Scientist: The target is xylan 1,4-beta-xylosidase from Oscillospiraceae.

Target sequence: MAKKGPSRFIEVFSQKTPGVTKVLVDTVTGVNYLFHFESEGYGAASGLTPLLNPDGSVVVTPPEMFLPPQ

Starting minibinder: GELSLEEYQAEFRRLEPEARAAIRRRLAAAPADSPRARRLRRFAEGAAWLRRLFIAVELSESDYETRRENARNLRRLMRELLERIEAQ

Folding the sequences together gives this model.
């Protein structure tokens, strides 16, 4: 498969118990997002929020680690 | 070539200390308040972030394929980070 550059938003972690929980990163800002999706039971629901540190601040990954190596 | 979960995890465990060591050596050689030193410190933050995600994969009760995909992504990100560190 041909290698291509990263999408702006990337998934770095997912979990499927219960529902689907993902951590996404905006590679431009470094902001991490928590996404959760349920499609079982009586309907589908989803939510998206910035992922927070225990002190309530937003988790930020240094965006420099996503730049092309050149 | 797709690797197993265990192989992706083993690659991460091999790469992570290499990245830490490379950062340490380059920081020791860099002027203390230089742009290079600041980039290296940000790379150290990125490495710590990847390590935390790696622990989450090790503890995950998700199915095998989900865990393998997580480990594959983390191995790739750690390798890319090491390449950026070595370019400093």

Colleague: Every structure here, and every gain, loss or unchanged outcome, is estimated by computation rather than measured.

Scientist: What happens with G46F+T66S+L81F in the binder?

Colleague: It comes out far behind the start in the prediction. Binder G46 only grazed target P62 and M65, T66 rested on target S14, and L81 on M65. The new design has no reliable placement. Phenylalanines at 46 and 81 may crowd M65, but no swap can be singled out.

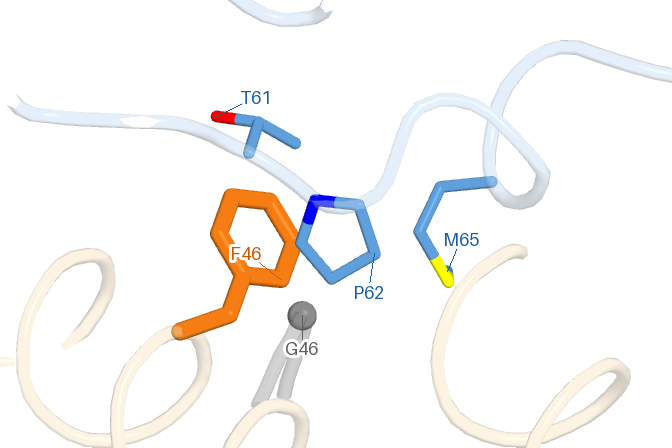
Binder swap G46F near target T61, P62 and M65, with the old side chain gray, the new one orange and target residues blue. Dashes in these pictures mark polar contacts in a single prediction; the description keeps to bonds found in a majority of the models.

Scientist: And R42Y+L50M+A87R, again from the start?

Colleague: This also falls far behind, with no dependable binding arrangement. Binder R42 formed a salt bridge with target E64, which uncharged tyrosine cannot replace. Binder L50 lay against target M65, while A87 had no steady partner. Losing the charge pair is one possible cause.

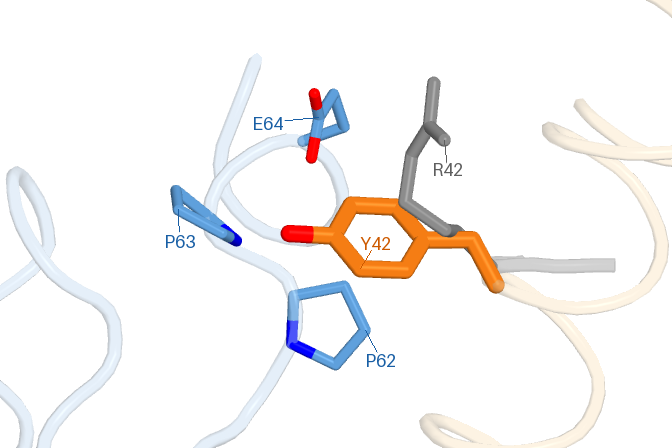
Binder swap R42Y beside target P62, P63 and E64.

Scientist: How about N73R+E80N+R84W, all in the third helix?

Colleague: That comes out ahead in the prediction and becomes the best design so far. Binder N73 hardly reached target E11; arginine forms a salt bridge with it and also touches V12. Binder E80 had no steady contact, whereas N80 hydrogen-bonds to the target's M65 backbone and meets L67 and P68. Binder W84 keeps the old arginine's bond to the L67 backbone but trades target M65 and F66 for E64, P68 and P69. Aromatic rings generally suit prolines, though any of these swaps could drive the gain.

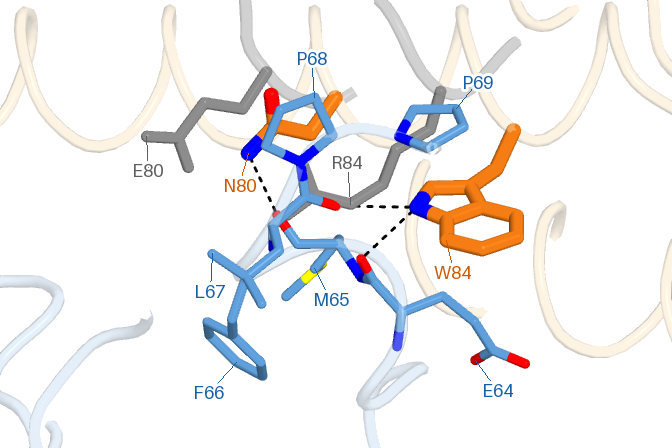
Binder swaps R84W+E80N along target E64 through P69.

Scientist: Carrying those forward, what does S62T+R73K+R76A do?

Colleague: It comes out about level, so it isn't kept. Binder T62 preserves serine's bond to the target's K16 backbone and adds contact with Q15. Binder K73 retains the salt bridge to target E11, suggesting either positive side chain serves. Binder R76 only brushed target F66, so alanine gives up little.

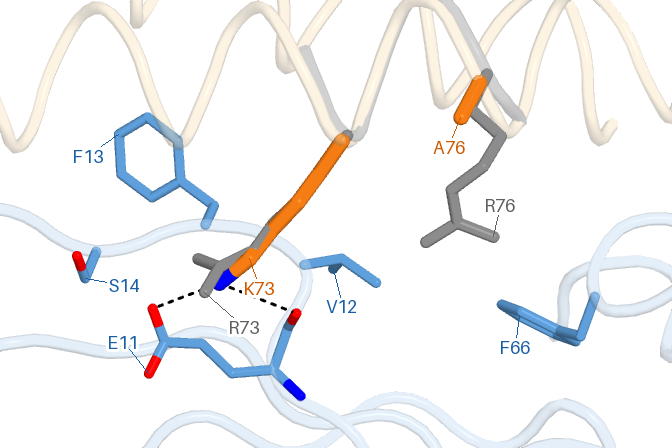
Binder swaps R73K+R76A with target E11 through S14 and F66.

Scientist: What about R42E+L77A+W84R?

Colleague: The prediction puts it far behind, and the binder sits differently. Binder E42 loses the salt bridge to target E64, whose charge it now shares. Binder L77 covered target V12, M65 and F66, but alanine reaches only M65. Binder R84 lacks tryptophan's proline contacts and scarcely meets E64. Each loss could contribute.

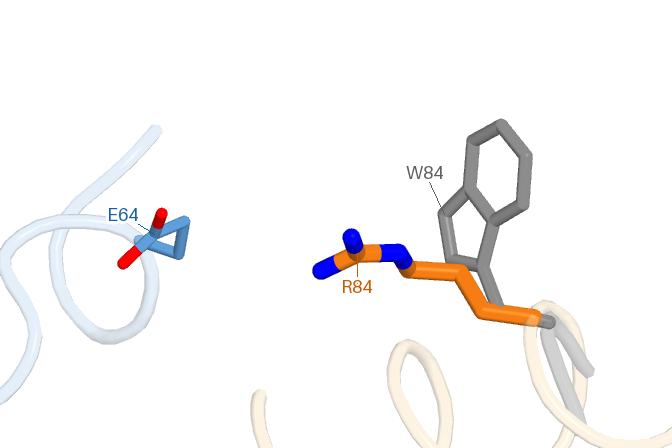
Binder swap W84R near target E64, with the old binder laid onto the new pose.

Scientist: And R52D+T66I+E83R?

Colleague: It comes out behind. Binder 52 goes from marginal contact to no steady contact, I66 leans on target K16 where threonine only grazed it, and R83 touches target P69 as glutamate did. These contacts don't explain the drop.

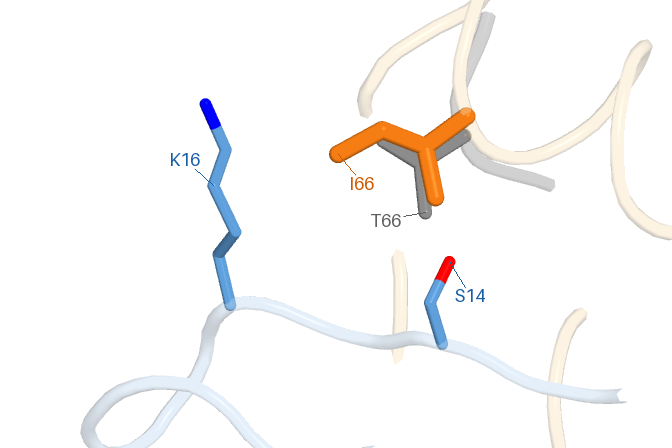
Binder swap T66I beside target S14 and K16.

Scientist: How does A56L+L81V+E83K fare?

Colleague: Far behind in the prediction. The swapped residues keep their respective target partners, F13, M65 and P69. Elsewhere, though, binder R42 loses its salt bridge, L77 leaves target M65, and N80 stops touching target L67. The altered side-chain sizes may shift how the helices sit.

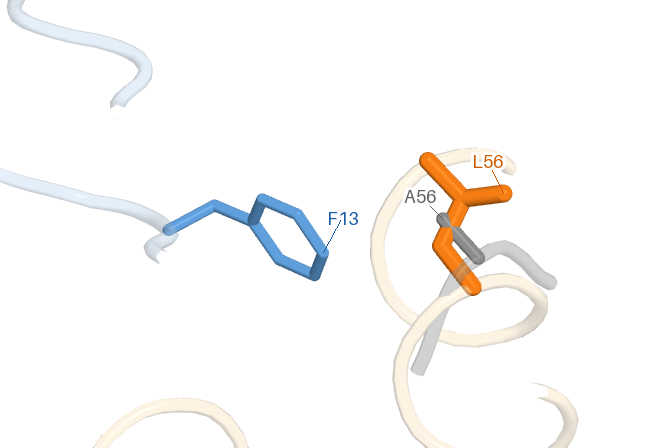
Binder swap A56L next to target F13.

Scientist: What comes of R42D+A56R+W84R?

Colleague: This design lands far behind. Binder D42 touches target P62 but cannot pair with E64, while R56 still meets target F13. Binder R84 keeps only the backbone bond to E64, and binder L77 and N80 both come away from target M65. The hold on the target's tail appears to loosen broadly.

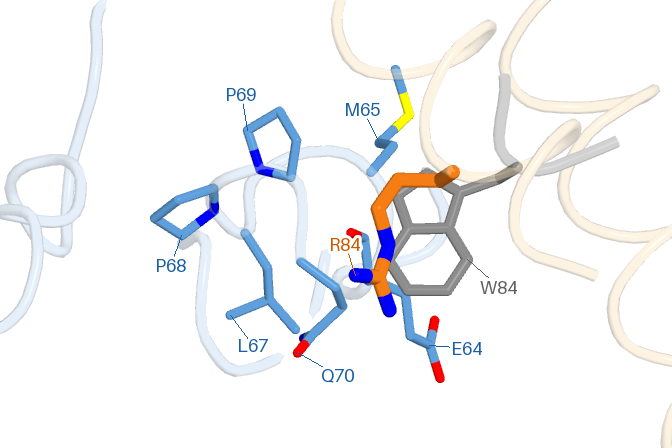
Binder swap W84R with target E64, M65 and L67 through Q70.

Scientist: And L27I+T66V+N80D?

Colleague: It trails far behind the best design so far. Binder 27 has no steady target contact either way, and V66 gains packing against target K16. Binder D80 barely reaches target M65, losing asparagine's backbone bond and its contacts with L67 and P68. Charged aspartate cannot donate a hydrogen bond as the amide can, which plausibly contributes.

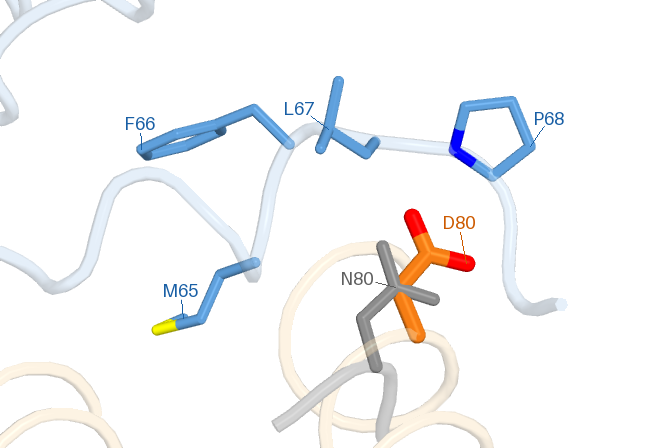
Binder swap N80D near target M65 through P68.

Scientist: What does L53V+R73Y+L77I give?

Colleague: A design far behind in the prediction, with no trustworthy placement. Previously, binder L53 lay on target F13, R73 paired with target E11, and L77 covered target V12, M65 and F66. Tyrosine removes the charge, and valine and isoleucine branch near the backbone, suiting helices less well than leucine. Either effect might matter.

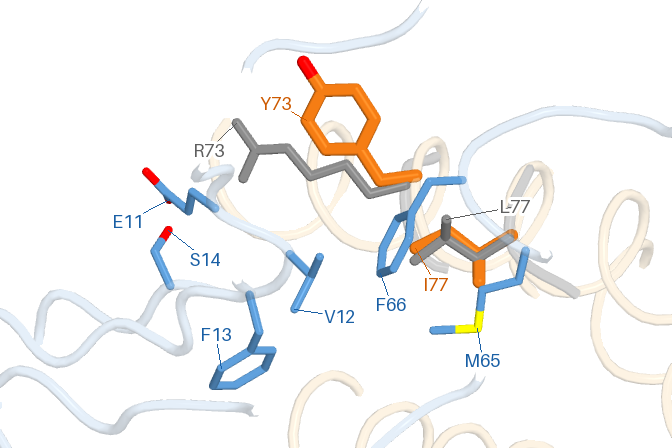
Binder swaps L77I+R73Y laid onto the earlier design's pose, near target E11 through S14, M65 and F66.

Scientist: How about W49H+E61R+N70F?

Colleague: It comes out ahead and is now the best design so far. Binder H49 keeps tryptophan's hydrogen bond to target N32 and its contacts with V59 and T61, while leaving L51, so a smaller polar ring seems sufficient. Binder 61 only skims target T17, before and after. Binder F70 exchanges asparagine's bond to the target's S14 backbone for packing along E11 through S14. Meanwhile, binder S62 loses its backbone bond and R73 its salt bridge. Which swap outweighs those losses is unclear.

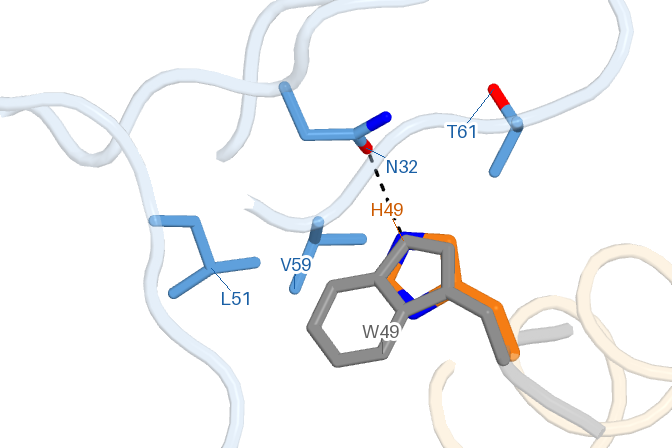
Binder swap W49H among target N32, L51, V59 and T61.

Scientist: From that design, what does V57A+F70N do?

Colleague: The prediction places it ahead, and both swaps carry forward. Binder A57 still touches target F13, as valine did. Restored N70 covers less surface than phenylalanine but bonds to the target's S14 backbone again, and binder S62 regains its bond to target K16. Those polar contacts may suit this stretch better, though the smaller residue at 57 could also be responsible.

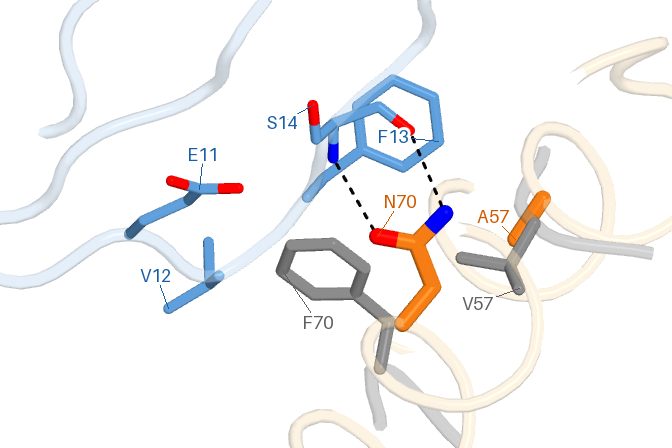
Binder swaps F70N+V57A beside target E11 through S14.

Scientist: And E83R+W84R?

Colleague: That comes out behind. Binder 83 loses its contact with target P69. Binder R84 bonds to the target backbone at E64, L67 and P68, but lacks tryptophan's packing on P68 and P69, and binder N80 slips off L67 and P68. Hydrogen bonding apparently doesn't make up for the lost packing.

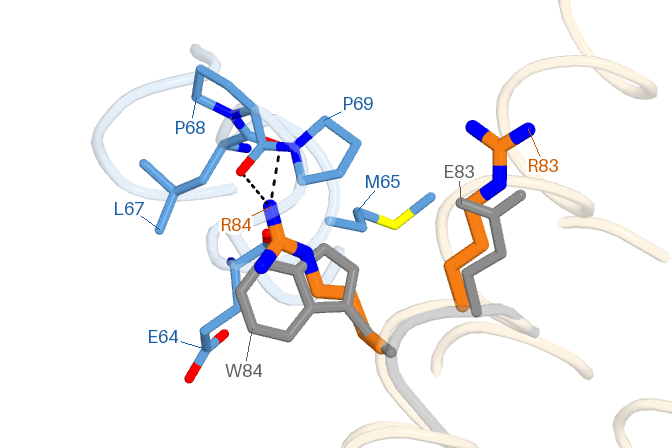
Binder swaps W84R+E83R with target E64, M65 and L67 through P69.

Scientist: What about L53N+D63N+R76M?

Colleague: It ends up far behind in the prediction. Binder L53 rested against target F13, which polar asparagine hardly reaches. Binder 63 and 76 lose only faint contacts with target K16 and F66. Removing a hydrophobic partner from F13 looks the likeliest cause, although it isn't isolated.

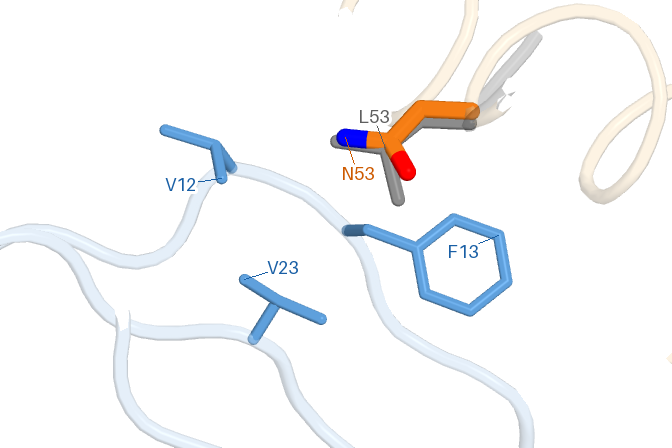
Binder swap L53N near target V12, F13 and V23.

Scientist: How does N70M+N80L do?

Colleague: Far behind the best design so far. Binder M70 touches target F13 and S14 without asparagine's backbone bond. Binder L80 just grazes target M65, giving up the bond there and the contacts with L67 and P68. Neither hydrophobic side chain can reproduce an amide's hydrogen bonding, which may explain the result.

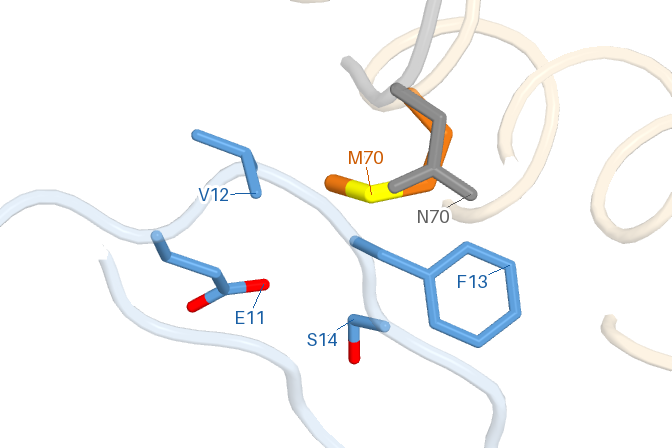
Binder swap N70M along target E11 through S14.

Scientist: And N70H+R73E+W84I?

Colleague: The prediction leaves it far behind. Binder H70 bonds to target E11 instead of the S14 backbone. Binder E73 loses the salt bridge and puts a like charge near E11. Binder I84 keeps packing on target E64 but loses tryptophan's backbone bonds and proline contacts. New bonds from binder S60 and S62 to target S14 seemingly don't compensate.

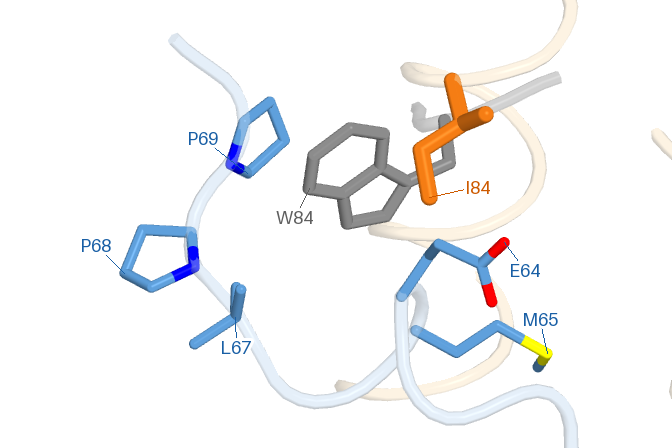
Binder swap W84I with target E64, M65 and L67 through P69.

Scientist: What happens with T66H+N80Y?

Colleague: It comes out behind. Binder H66 keeps threonine's hydrogen bond to target K16, but rests on K16 rather than S14. Binder Y80 lies against target M65 and F66, without asparagine's backbone bond or its reach to L67 and P68. That again suggests a small amide suits 80.

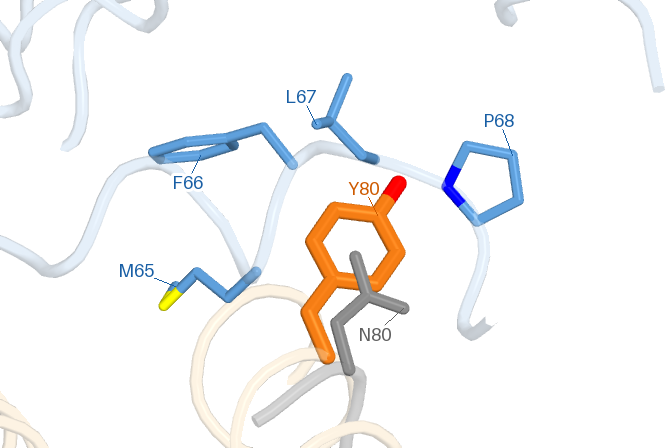
Binder swap N80Y beside target M65 through P68.

Scientist: And R61N+W84R?

Colleague: This one falls behind too. Binder N61 makes a backbone hydrogen bond with target T17, which arginine only skimmed. Binder R84 again bonds along the target backbone while giving up packing on P68 and P69, and binder N80 loses target L67 and P68. The same pattern with a different accompanying swap points toward W84R as the cost.

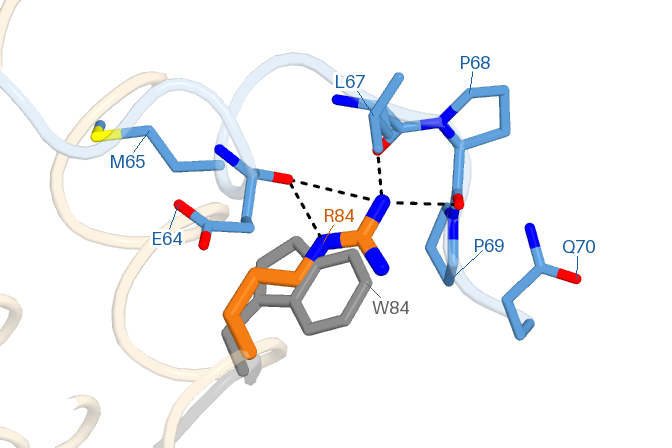
Binder swap W84R near target E64, M65 and L67 through Q70.

Scientist: What about R73K+L81A?

Colleague: It is roughly even in the prediction and isn't adopted. Binder K73 keeps the salt bridge to target E11 and the contact with V12. Binder A81 still touches target M65, though binder L77 loses that contact and H49 leaves target T61. Leucine's bulk at 81 seems dispensable here.

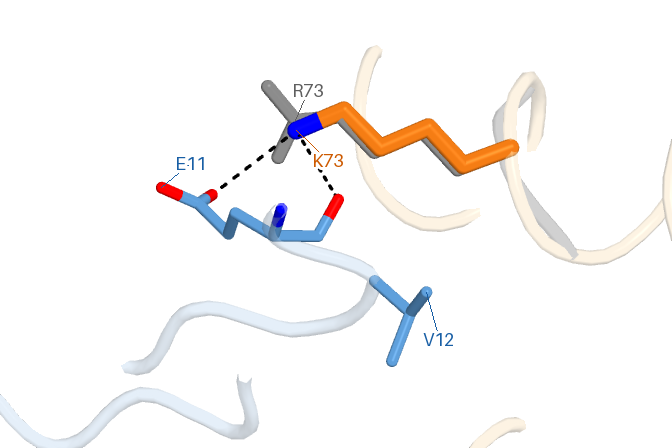
Binder swap R73K beside target E11 and V12.

Scientist: Which design is best overall?

Colleague: The one carrying W49H+V57A+E61R+N73R+E80N+R84W. It comes out far ahead of the start, with a confidently predicted interface.

Its sequence: GELSLEEYQAEFRRLEPEARAAIRRRLAAAPADSPRARRLRRFAEGAAHLRRLFIAAELSRSDYETRRENARRLRRLMRNLLEWIEAQ

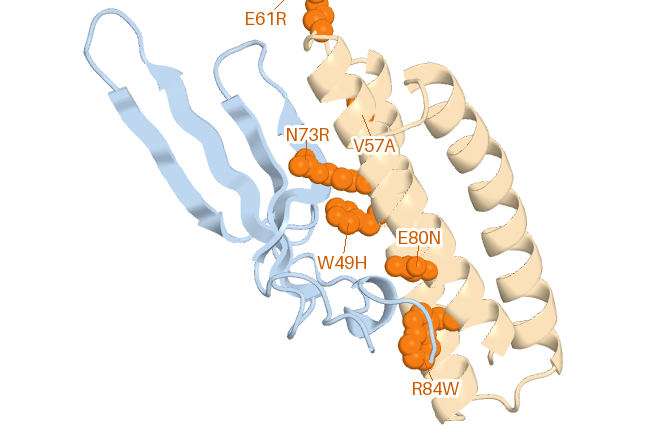
The whole final complex, with the target pale blue, the binder pale orange and side chains that differ from the start as orange spheres.

Scientist: So what does this target want from a binder?

Colleague: The predictions favor holding two stretches of the target, though grouped swaps make each position's role an inference. Along target E11 through K16, they favor arginine or lysine at binder 73 for E11, and binder L53 with small alanines at 56 and 57 around F13. Binder N70, T66 and serine or threonine at 62 supply hydrogen bonds.

Along target P62 through P69, they favor binder R42 opposite E64, hydrophobic binder F43, L50 and L77, an amide at binder 80 for the M65 backbone, and tryptophan at binder 84 for both backbone bonding and proline packing. Nearby, binder 49 suits a ring that can hydrogen-bond to target N32.

The predictions disfavor designs with acidic residues at binder 42, 73 or 80, smaller side chains at 53 or 77, added bulk at 46 or 56, or replacements for N80 and W84.